The target is a Knr4/Smi1-like domain-containing protein.

Target sequence: MEPALCEAEVASAEEELGISLPSAYRTFLLEVGAGGAGAHYGIFPLRHDKEGWHWDEGRSYRSDNTLLAQAFPSAAERTRRQEELNAREPAEQDFPDHRSYLAAFHAWDDEWEQLDASMTAGAIHLSHQGCGYFTWLVVNGPERDTLFTDPRAADRTLEPLTAGPHRVDFGGWYLSQLTRATSEAQRGPRQLASRRRVRE

Starting nanobody (VHH), numbered sequentially along the chain: EVQLVESGGGLVQPGRSLTLSCAASGSLFGLRKMGWYRQAPGKQRELVAAIEDDRTEYADSVKGRFTISRDNAKNSIYLQMNSLRPEDTALYYCARIFGFYRSARYWGQGTQVTVSS

Predicted starting complex, target first:
Amino acid sequence: MEPALCEAEVASAEEELGISLPSAYRTFLLEVGAGGAGAHYGIFPLRHDKEGWHWDEGRSYRSDNTLLAQAFPSAAERTRRQEELNAREPAEQDFPDHRSYLAAFHAWDDEWEQLDASMTAGAIHLSHQGCGYFTWLVVNGPERDTLFTDPRAADRTLEPLTAGPHRVDFGGWYLSQLTRATSEAQRGPRQLASRRRVRE
Amino acid sequence: EVQLVESGGGLVQPGRSLTLSCAASGSLFGLRKMGWYRQAPGKQRELVAAIEDDRTEYADSVKGRFTISRDNAKNSIYLQMNSLRPEDTALYYCARIFGFYRSARYWGQGTQVTVSS
């Protein structure tokens, strides 16, 4: 666990990023720690360096913090954006030659990278759950202070995290991670490895 | 219209090798970021290997055994699977990938790999 941040550091991060952190996560940063390796998968640590405030997501992912100030899109809006981009796929017969078609196709294909990033606008990339799955904490929009699981690596859409019939906030999610971590530590490393392989 | 066609699956004994192929029929996006996925019965589809330019990435379960490669002249990608295990049994798909393992597009019907004695 990275050391906790002070009030001045958290306020500085909020000002620079243009956001207001959900209260439970803000309290976690002040009282528990900035993140880091936990019992299982961990929480990406919030750090400050030469380039400013950012989450240390390792080498496998780089979120775009300029999107944090935008509202997290609804499921309907995410679907609409995908359908809209699909409808603009270039057709070769619409172009005078193969080279111009390829240029248009590559430009359209590059828009999918921007679309992918926009699907999690207004959310913090909170944690890696294994096998390319992620957890996001919404900071802007109607879903603020709720979590989403991100199974897009398995060709599924973002899904709200729930505990039974109830949406999960950061506090509830974090307590559930602590409960799992305590149980797994008491079982020993061999049992943790067996559970990780089942998830693969 | 873009189509990806997988081939090279089959029934093999544990410890043997297979090479899967994925040809882009009518595709013109140049095999940018592409990958191999697999789905075992009753399990979620998972990313196995990805390639973007010269960079390759692998699921932990296959590192050191599987190798993804590409042939730009044939507009194709390949998955060399060595030291096959029963748990590698799955339907294997290739797909266009966005970001790091977050989204995929253009799925074919896949090619079955079965590893059993």

Every structure and binding effect described here is computed, and none is measured.

## Step 1: p.Arg32Tyr

Carrying p.Arg32Tyr, the binder is predicted to bind the target less readily than the parent, meaning the best design so far. Arg32, in the binder's CDR1 loop, forms a salt bridge with Asp110 on a target helix. Tyrosine has no positive charge to offer that carboxylate, which may explain the decline, although the variant cannot be placed reliably on the target. Arg32 stays.

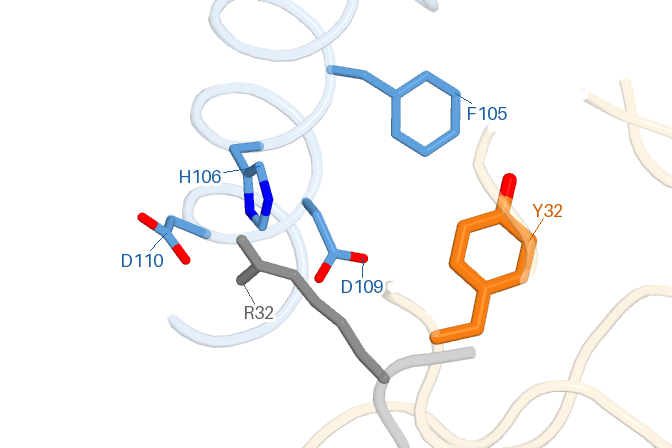
The p.Arg32Tyr replacement, with the old side chain in gray, the new one in orange, and target Phe105, His106, Asp109 and Asp110 in blue. The close-ups each come from a single predicted structure, whose polar contacts are dashed; the description keeps to bonds found in a majority of the models.

## Step 2: p.Ser103Lys

If p.Ser103Lys is made, the binder is expected to bind far worse. Ser103, in the binder's CDR3 loop, hydrogen-bonds to target Asp116. Lysine might seem a natural partner for an aspartate, but it is much longer than serine, and target Arg152 and Arg156 lie nearby. Crowding or repulsion is plausible, though there is no dependable model of the complex to check. The parent is unchanged.

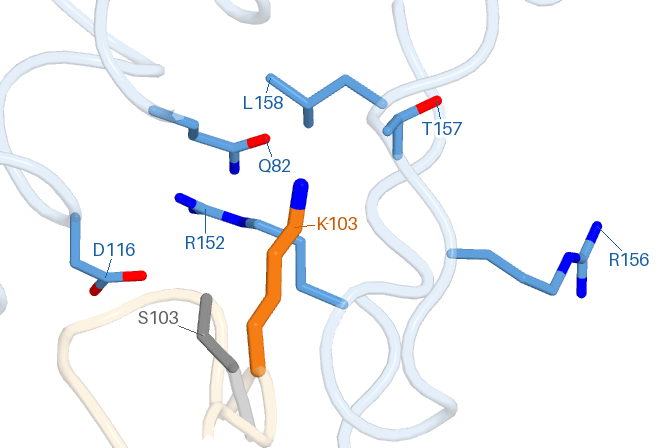
The p.Ser103Lys variant laid onto the parent's pose, with target Gln82, Asp116, Arg152 and Arg156.

## Step 3: p.Arg32His and p.Arg105Trp

The predicted effect of p.Arg32His with p.Arg105Trp, judged against the parent, is a large reduction in binding. Binder Arg32 pairs with target Asp110, while binder Arg105 pairs with target Asp109 and lies against target Trp108 and Trp112. Taking both arginines away from this acidic helix probably costs electrostatic attraction. The variant's position is uncertain, and the loss cannot be assigned to either replacement. Both are dropped.

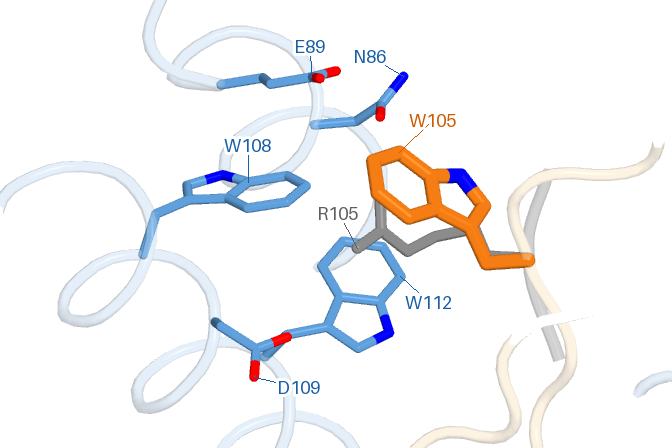
The p.Arg105Trp replacement among target Asn86, Glu89, Trp108, Asp109 and Trp112.

## Step 4: p.Phe98Lys

The binder is changed by p.Phe98Lys, and what follows is impaired binding in the prediction. The ring of Phe98, in CDR3, rests against target Trp112 and Asp116. No clear binding arrangement emerges with lysine, but the result suggests that a broad, flat surface matters more here than a charge complementary to the nearby acids. The parent keeps Phe98.

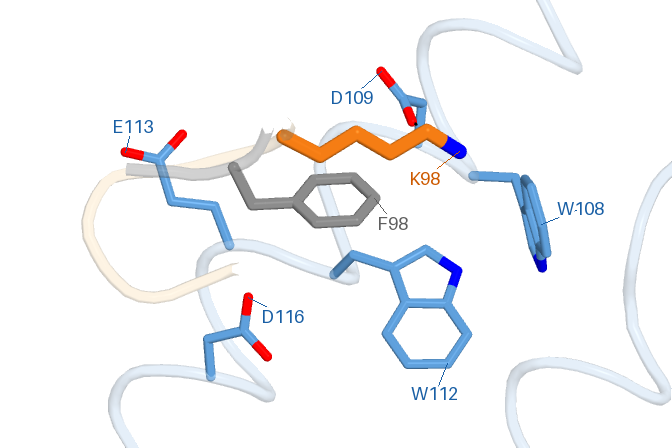
The p.Phe98Lys replacement beside target Trp108, Asp109, Trp112, Glu113 and Asp116.

## Step 5: p.Phe100Trp and p.Tyr101Pro

Swapped into the parent, p.Phe100Trp and p.Tyr101Pro leave predicted binding about the same. In CDR3, Phe100 packs against target Tyr61, whereas tryptophan only grazes target Tyr61 and Arg62. Binder position 101 makes little contact as either tyrosine or proline. Elsewhere, binder Ser103 gains packing with target Arg152 and binder Tyr106 a hydrogen bond to target Asp109, while binder Arg102 loses its packing with target Tyr61. These shifts may cancel out, and neither replacement is kept.

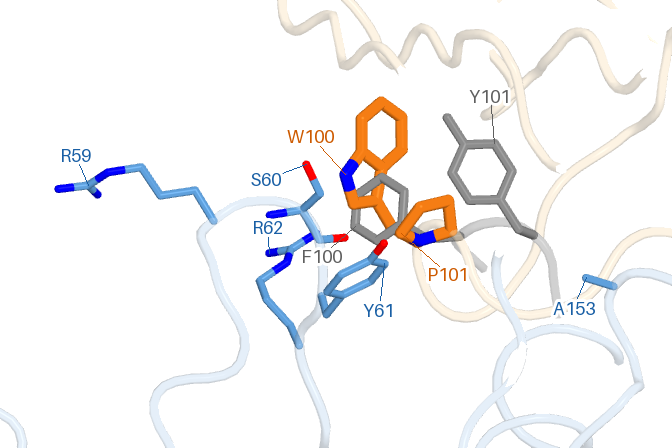
The p.Phe100Trp and p.Tyr101Pro replacements with target Arg59, Ser60, Tyr61, Arg62 and Ala153.

## Step 6: p.Leu28His

With p.Leu28His, the binder is predicted to bind much as before. Leu28, in CDR1, makes a hydrophobic contact with target Leu102. Histidine instead lies against target His98 and Tyr101 and hydrogen-bonds to the former, while binder Arg102 again loses its packing with target Tyr61. This looks like an even trade, and Leu28 stays.

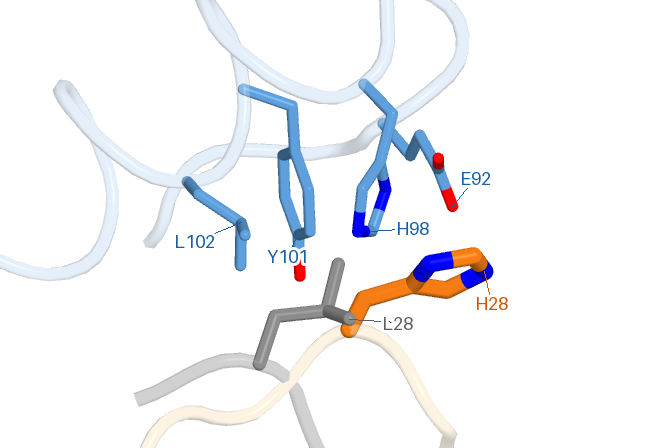
The p.Leu28His replacement near target Glu92, His98, Tyr101 and Leu102.

## Step 7: p.Phe98Trp and p.Ser103Arg

If p.Phe98Trp and p.Ser103Arg are made together, the binder is expected to bind worse. Both original residues touch target Asp116, and binder Phe98 also meets target Trp112. Enlarging both could crowd this patch, and the new arginine could be repelled by target Arg152. The modelled complex is too uncertain to settle the matter, and the pair is set aside.

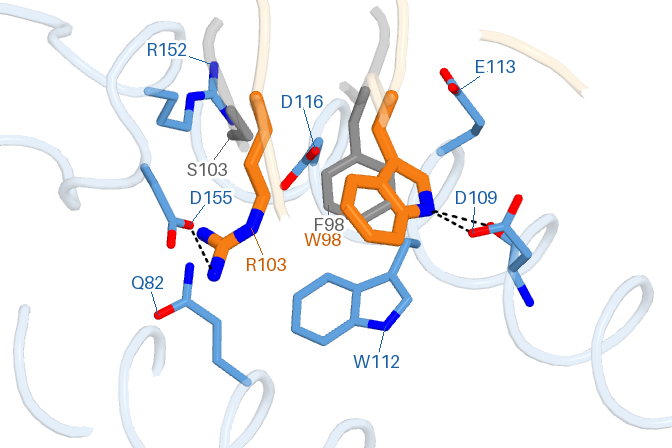
The p.Phe98Trp and p.Ser103Arg replacements with target Gln82, Trp112, Asp116, Arg152 and Asp155.

## Step 8: p.Arg102Ser

The computed effect of p.Arg102Ser on binding, relative to the parent, is an improvement. Arg102, in CDR3, lies against target Tyr61 and hydrogen-bonds to it. Serine instead contacts target Phe134, and its backbone hydrogen-bonds to the backbone of target Ala153. Binder Ser27 also gains contact with target Phe105 and His106, and binder Arg45 with target Ala154. Shedding a long side chain apparently lets the binder seat more closely. This variant becomes the parent.

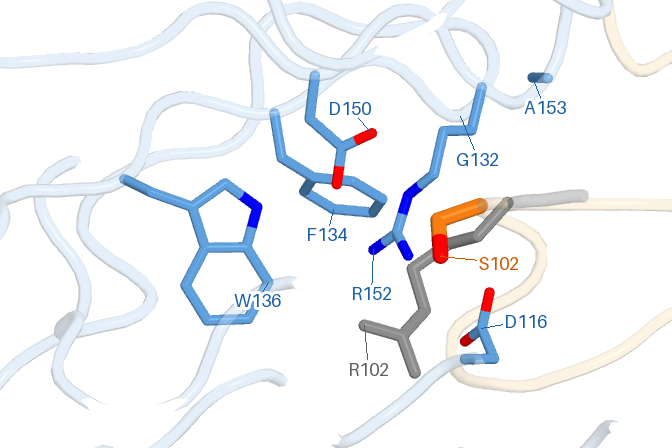
The p.Arg102Ser replacement with target Asp116, Phe134, Arg152 and Ala153.

## Step 9: p.Phe98Tyr

The binder receives p.Phe98Tyr, and the predicted result is enhanced binding. Tyrosine preserves the ring's packing against target Trp112, Glu113 and Asp116, and adds packing and a hydrogen bond with target Asp109. The new hydroxyl is the likely benefit, since it offers a polar contact without sacrificing aromatic surface. Among other shifts, binder Ser102 leaves target Phe134 and Ala153 to hydrogen-bond with target Asp116. Tyr98 is carried forward.

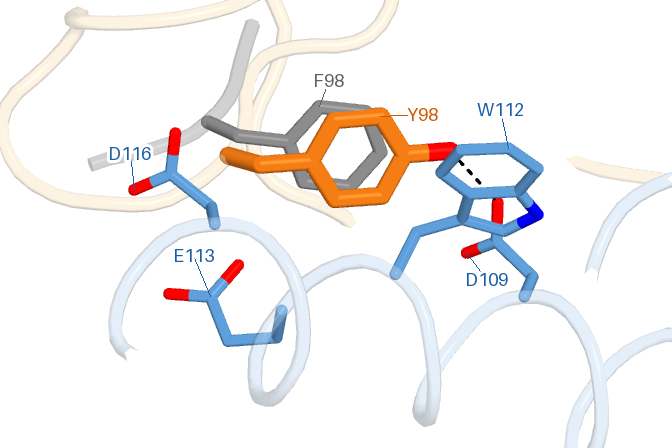
The p.Phe98Tyr replacement against target Asp109, Trp112, Glu113 and Asp116.

## Step 10: p.Ser102Gly and p.Ser103Glu

Introduced into the parent, p.Ser102Gly and p.Ser103Glu greatly boost predicted binding. In the parent, both serines hydrogen-bond to target Asp116. Glycine makes only glancing contact, while the glutamate holds target Asp116 through a backbone hydrogen bond, reaches target Gln82 with another hydrogen bond, and packs against target Trp112 and Arg152. Binder Leu28 also gains contacts with target Tyr101, Leu102 and His106.

Glycine may give the loop room to position the glutamate, whose closeness to negatively charged target Asp155 seems tolerated. This step does not separate their contributions, and both enter the parent.

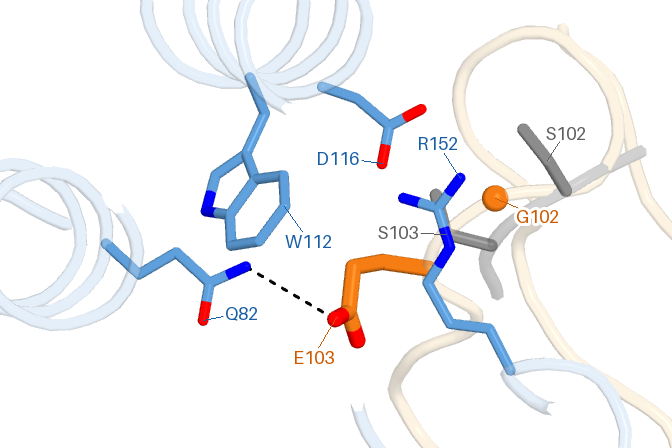
The p.Ser102Gly and p.Ser103Glu replacements with target Gln82, Trp112, Asp116 and Arg152.

## Step 11: p.Phe29Ser and p.Arg105Leu

Bearing p.Phe29Ser and p.Arg105Leu, the binder is predicted to bind far less readily. In the current parent, Phe29 of CDR1 rests on target Phe105. Binder Arg105 now forms a salt bridge with target Glu89, hydrogen-bonds to target Asn86 and lies along target Trp112. Serine lacks the ring and leucine lacks the polar end, so either could be costly, but the variant yields no trustworthy complex to inspect. Neither is kept.

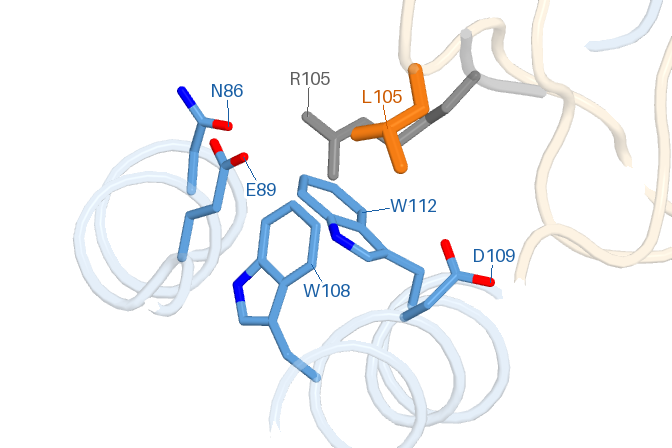
The p.Arg105Leu replacement among target Asn86, Glu89, Trp108, Asp109 and Trp112.

## Step 12: p.Arg55Tyr and p.Gly102Glu

If p.Arg55Tyr and p.Gly102Glu are made, binding is expected to be far worse. In CDR2, Arg55 only brushes target Arg59, whereas tyrosine packs against it and adds a hydrogen bond. The new glutamate meets target Phe134 and Arg152 but brings its negative charge close to target Asp116 and Asp150, and binder Glu103 also ends up near target Asp116. Bulk and repulsion in CDR3 are the likelier cause, though neither replacement is tested alone. The parent stands.

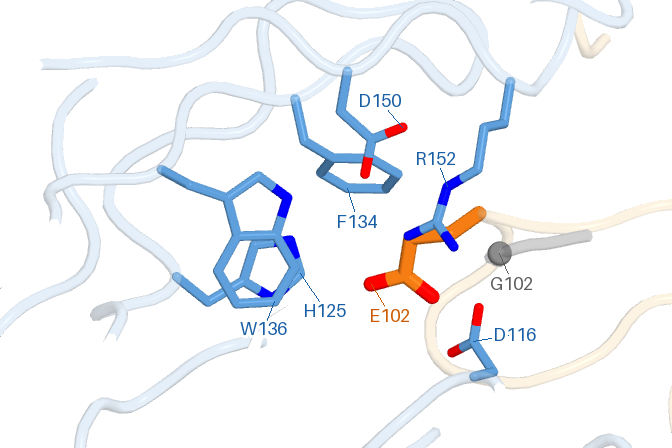
The p.Gly102Glu replacement with target Asp116, Phe134, Asp150 and Arg152.

## Step 13: p.Glu57Asp and p.Gly102Ser

Against the parent, the modelled effect of p.Glu57Asp with p.Gly102Ser is a large reduction in binding. Glu57, in CDR2, has no steady partner, while aspartate hydrogen-bonds to target Ser60. The restored serine hydrogen-bonds to target Asp116 and touches target Arg152.

These local gains do not explain the result. Farther away, binder Leu28 loses contacts with target Tyr101, Leu102 and His106, which hints at a less favorable seating of the whole binder. Both replacements are discarded.

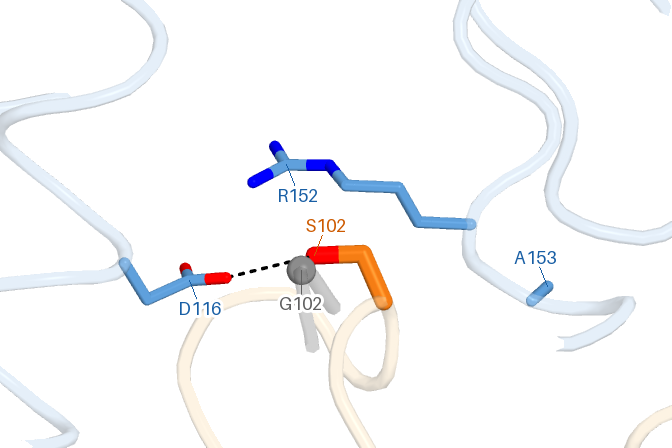
The p.Gly102Ser replacement beside target Asp116, Arg152 and Ala153.

## Step 14: p.Phe29Arg

The binder is changed by p.Phe29Arg, and weaker binding is predicted to follow. The aromatic contact between binder Phe29 and target Phe105 gives way to a backbone hydrogen bond with target His106. Neighboring binder Leu28 loses its hold on target Tyr101, Leu102 and His106, and new packing by binder Ser27 and Asp60 apparently does not compensate. Phe29 stays.

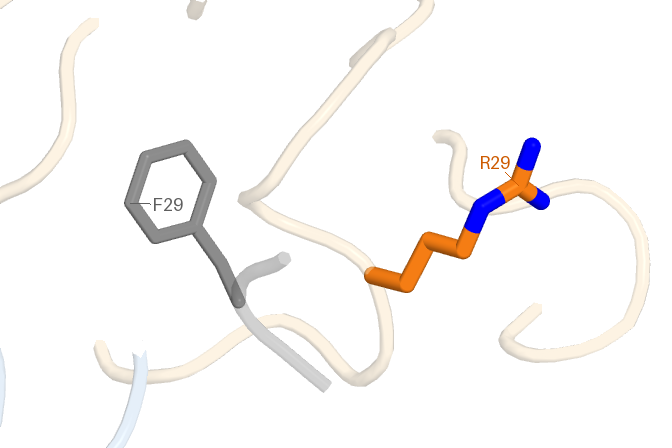
The p.Phe29Arg replacement, with the parent laid onto the variant's pose and no target residue close enough to draw.

## Step 15: p.Arg96Asn

Swapped into the parent, p.Arg96Asn severely impairs predicted binding. Arg96, at the base of CDR3, forms salt bridges with target Asp109 and Glu113, a helical turn apart. Asparagine is neutral and probably too short to span them. Although the variant has no reliable placement, this single replacement points to a major role for the arginine, which is retained.

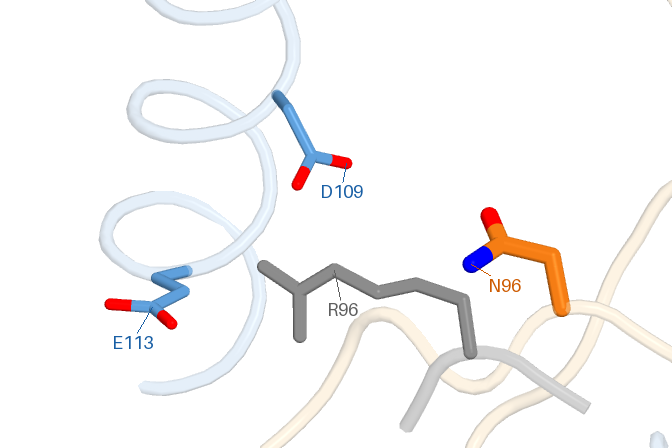
The p.Arg96Asn replacement with target Asp109 and Glu113.

## Step 16: p.Gly102Lys

With p.Gly102Lys, the binder is predicted to bind much less readily. Where glycine scarcely meets the target, lysine presses against target Arg152 and puts like charges together. Binder Leu28 again loses contacts with target Tyr101, Leu102 and His106. Repulsion may contribute, but the variants carrying glutamate or serine here also fall well behind this parent, so limited room or a need for glycine's flexible backbone is the more general explanation. Gly102 stays.

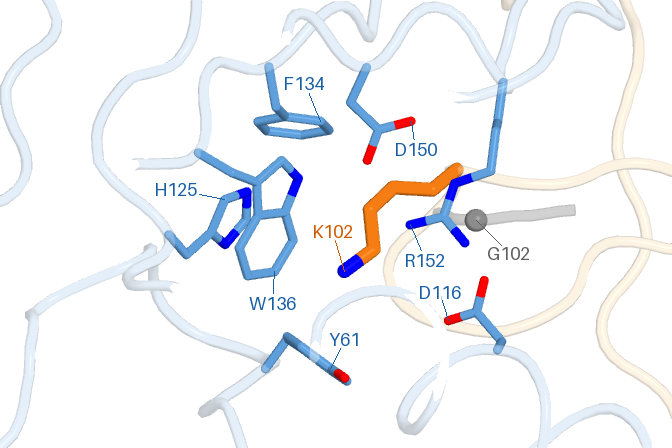
The p.Gly102Lys replacement with target Tyr61, Asp116, Phe134, Asp150 and Arg152.

## Step 17: p.Phe29Val

If p.Phe29Val is made, the binder is expected to bind worse. Like arginine at this position, valine makes a backbone hydrogen bond to target His106 but gives up the packing with target Phe105. Binder Leu28 loses the same contacts as with arginine, although binder Ser27 and Leu31 gain some packing. Hydrophobic character alone thus seems insufficient, and the ring may help hold CDR1 against the helix. The parent is kept.

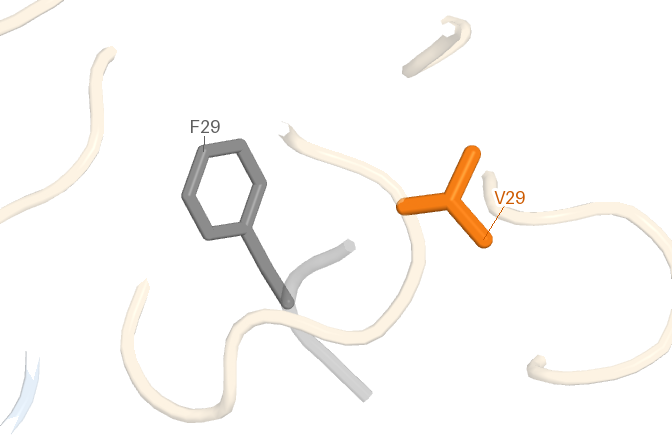
The p.Phe29Val replacement, with the parent laid onto the variant's pose and no target residue near enough to show.

## What the predictions favor

The best design is the one from step 10. It carries p.Phe98Tyr, p.Arg102Gly and p.Ser103Glu relative to the start, has a confidently modelled interface, and is predicted to bind far better.

Final sequence: EVQLVESGGGLVQPGRSLTLSCAASGSLFGLRKMGWYRQAPGKQRELVAAIEDDRTEYADSVKGRFTISRDNAKNSIYLQMNSLRPEDTALYYCARIYGFYGEARYWGQGTQVTVSS

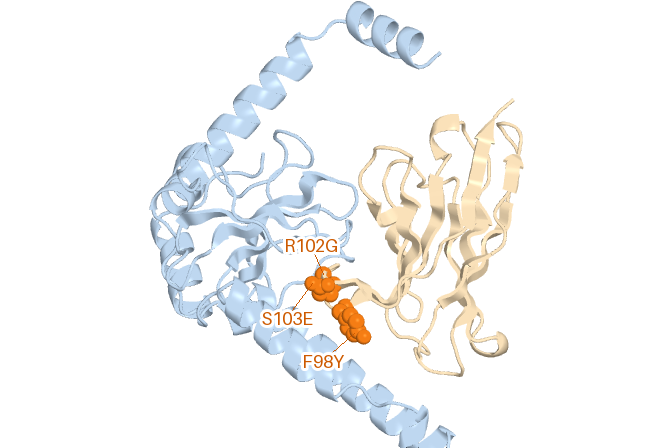
The whole final complex, with the target in pale blue, the binder in pale orange and the side chains that differ from the start as orange spheres.

The predictions favor a binder that meets the target's acidic helical surface with arginines. Binder Arg96 pairs with target Asp109 and Glu113, binder Arg32 with target Asp109 and Asp110, and binder Arg105 with target Glu89. The case for Arg105 is the least direct, since it is only replaced in combination.

Aromatic packing accompanies those charges. Binder position 98 does best with tyrosine, which lies on target Trp112 and hydrogen-bonds to target Asp109. Binder position 29 favors phenylalanine against target Phe105. Next to it, binder Leu28 covers target Tyr101 and Leu102, though histidine does about as well in the starting design. Binder Phe100 and Tyr101 touch target Tyr61 and Phe134 respectively, and likewise tolerate an early joint replacement. Binder framework residues 44 to 47 add contacts with target Cys131 and Tyr133, but their importance is untested.

Near target Asp116 and Arg152, the favored binder pair is Gly102 with Glu103. The predictions argue against bulky side chains at binder position 102, positive charge at 103, loss of the rings at 29 and 98, and removal of the salt-bridging arginines. They also caution against accepting a new local hydrogen bond when packing elsewhere in the interface is lost along with it.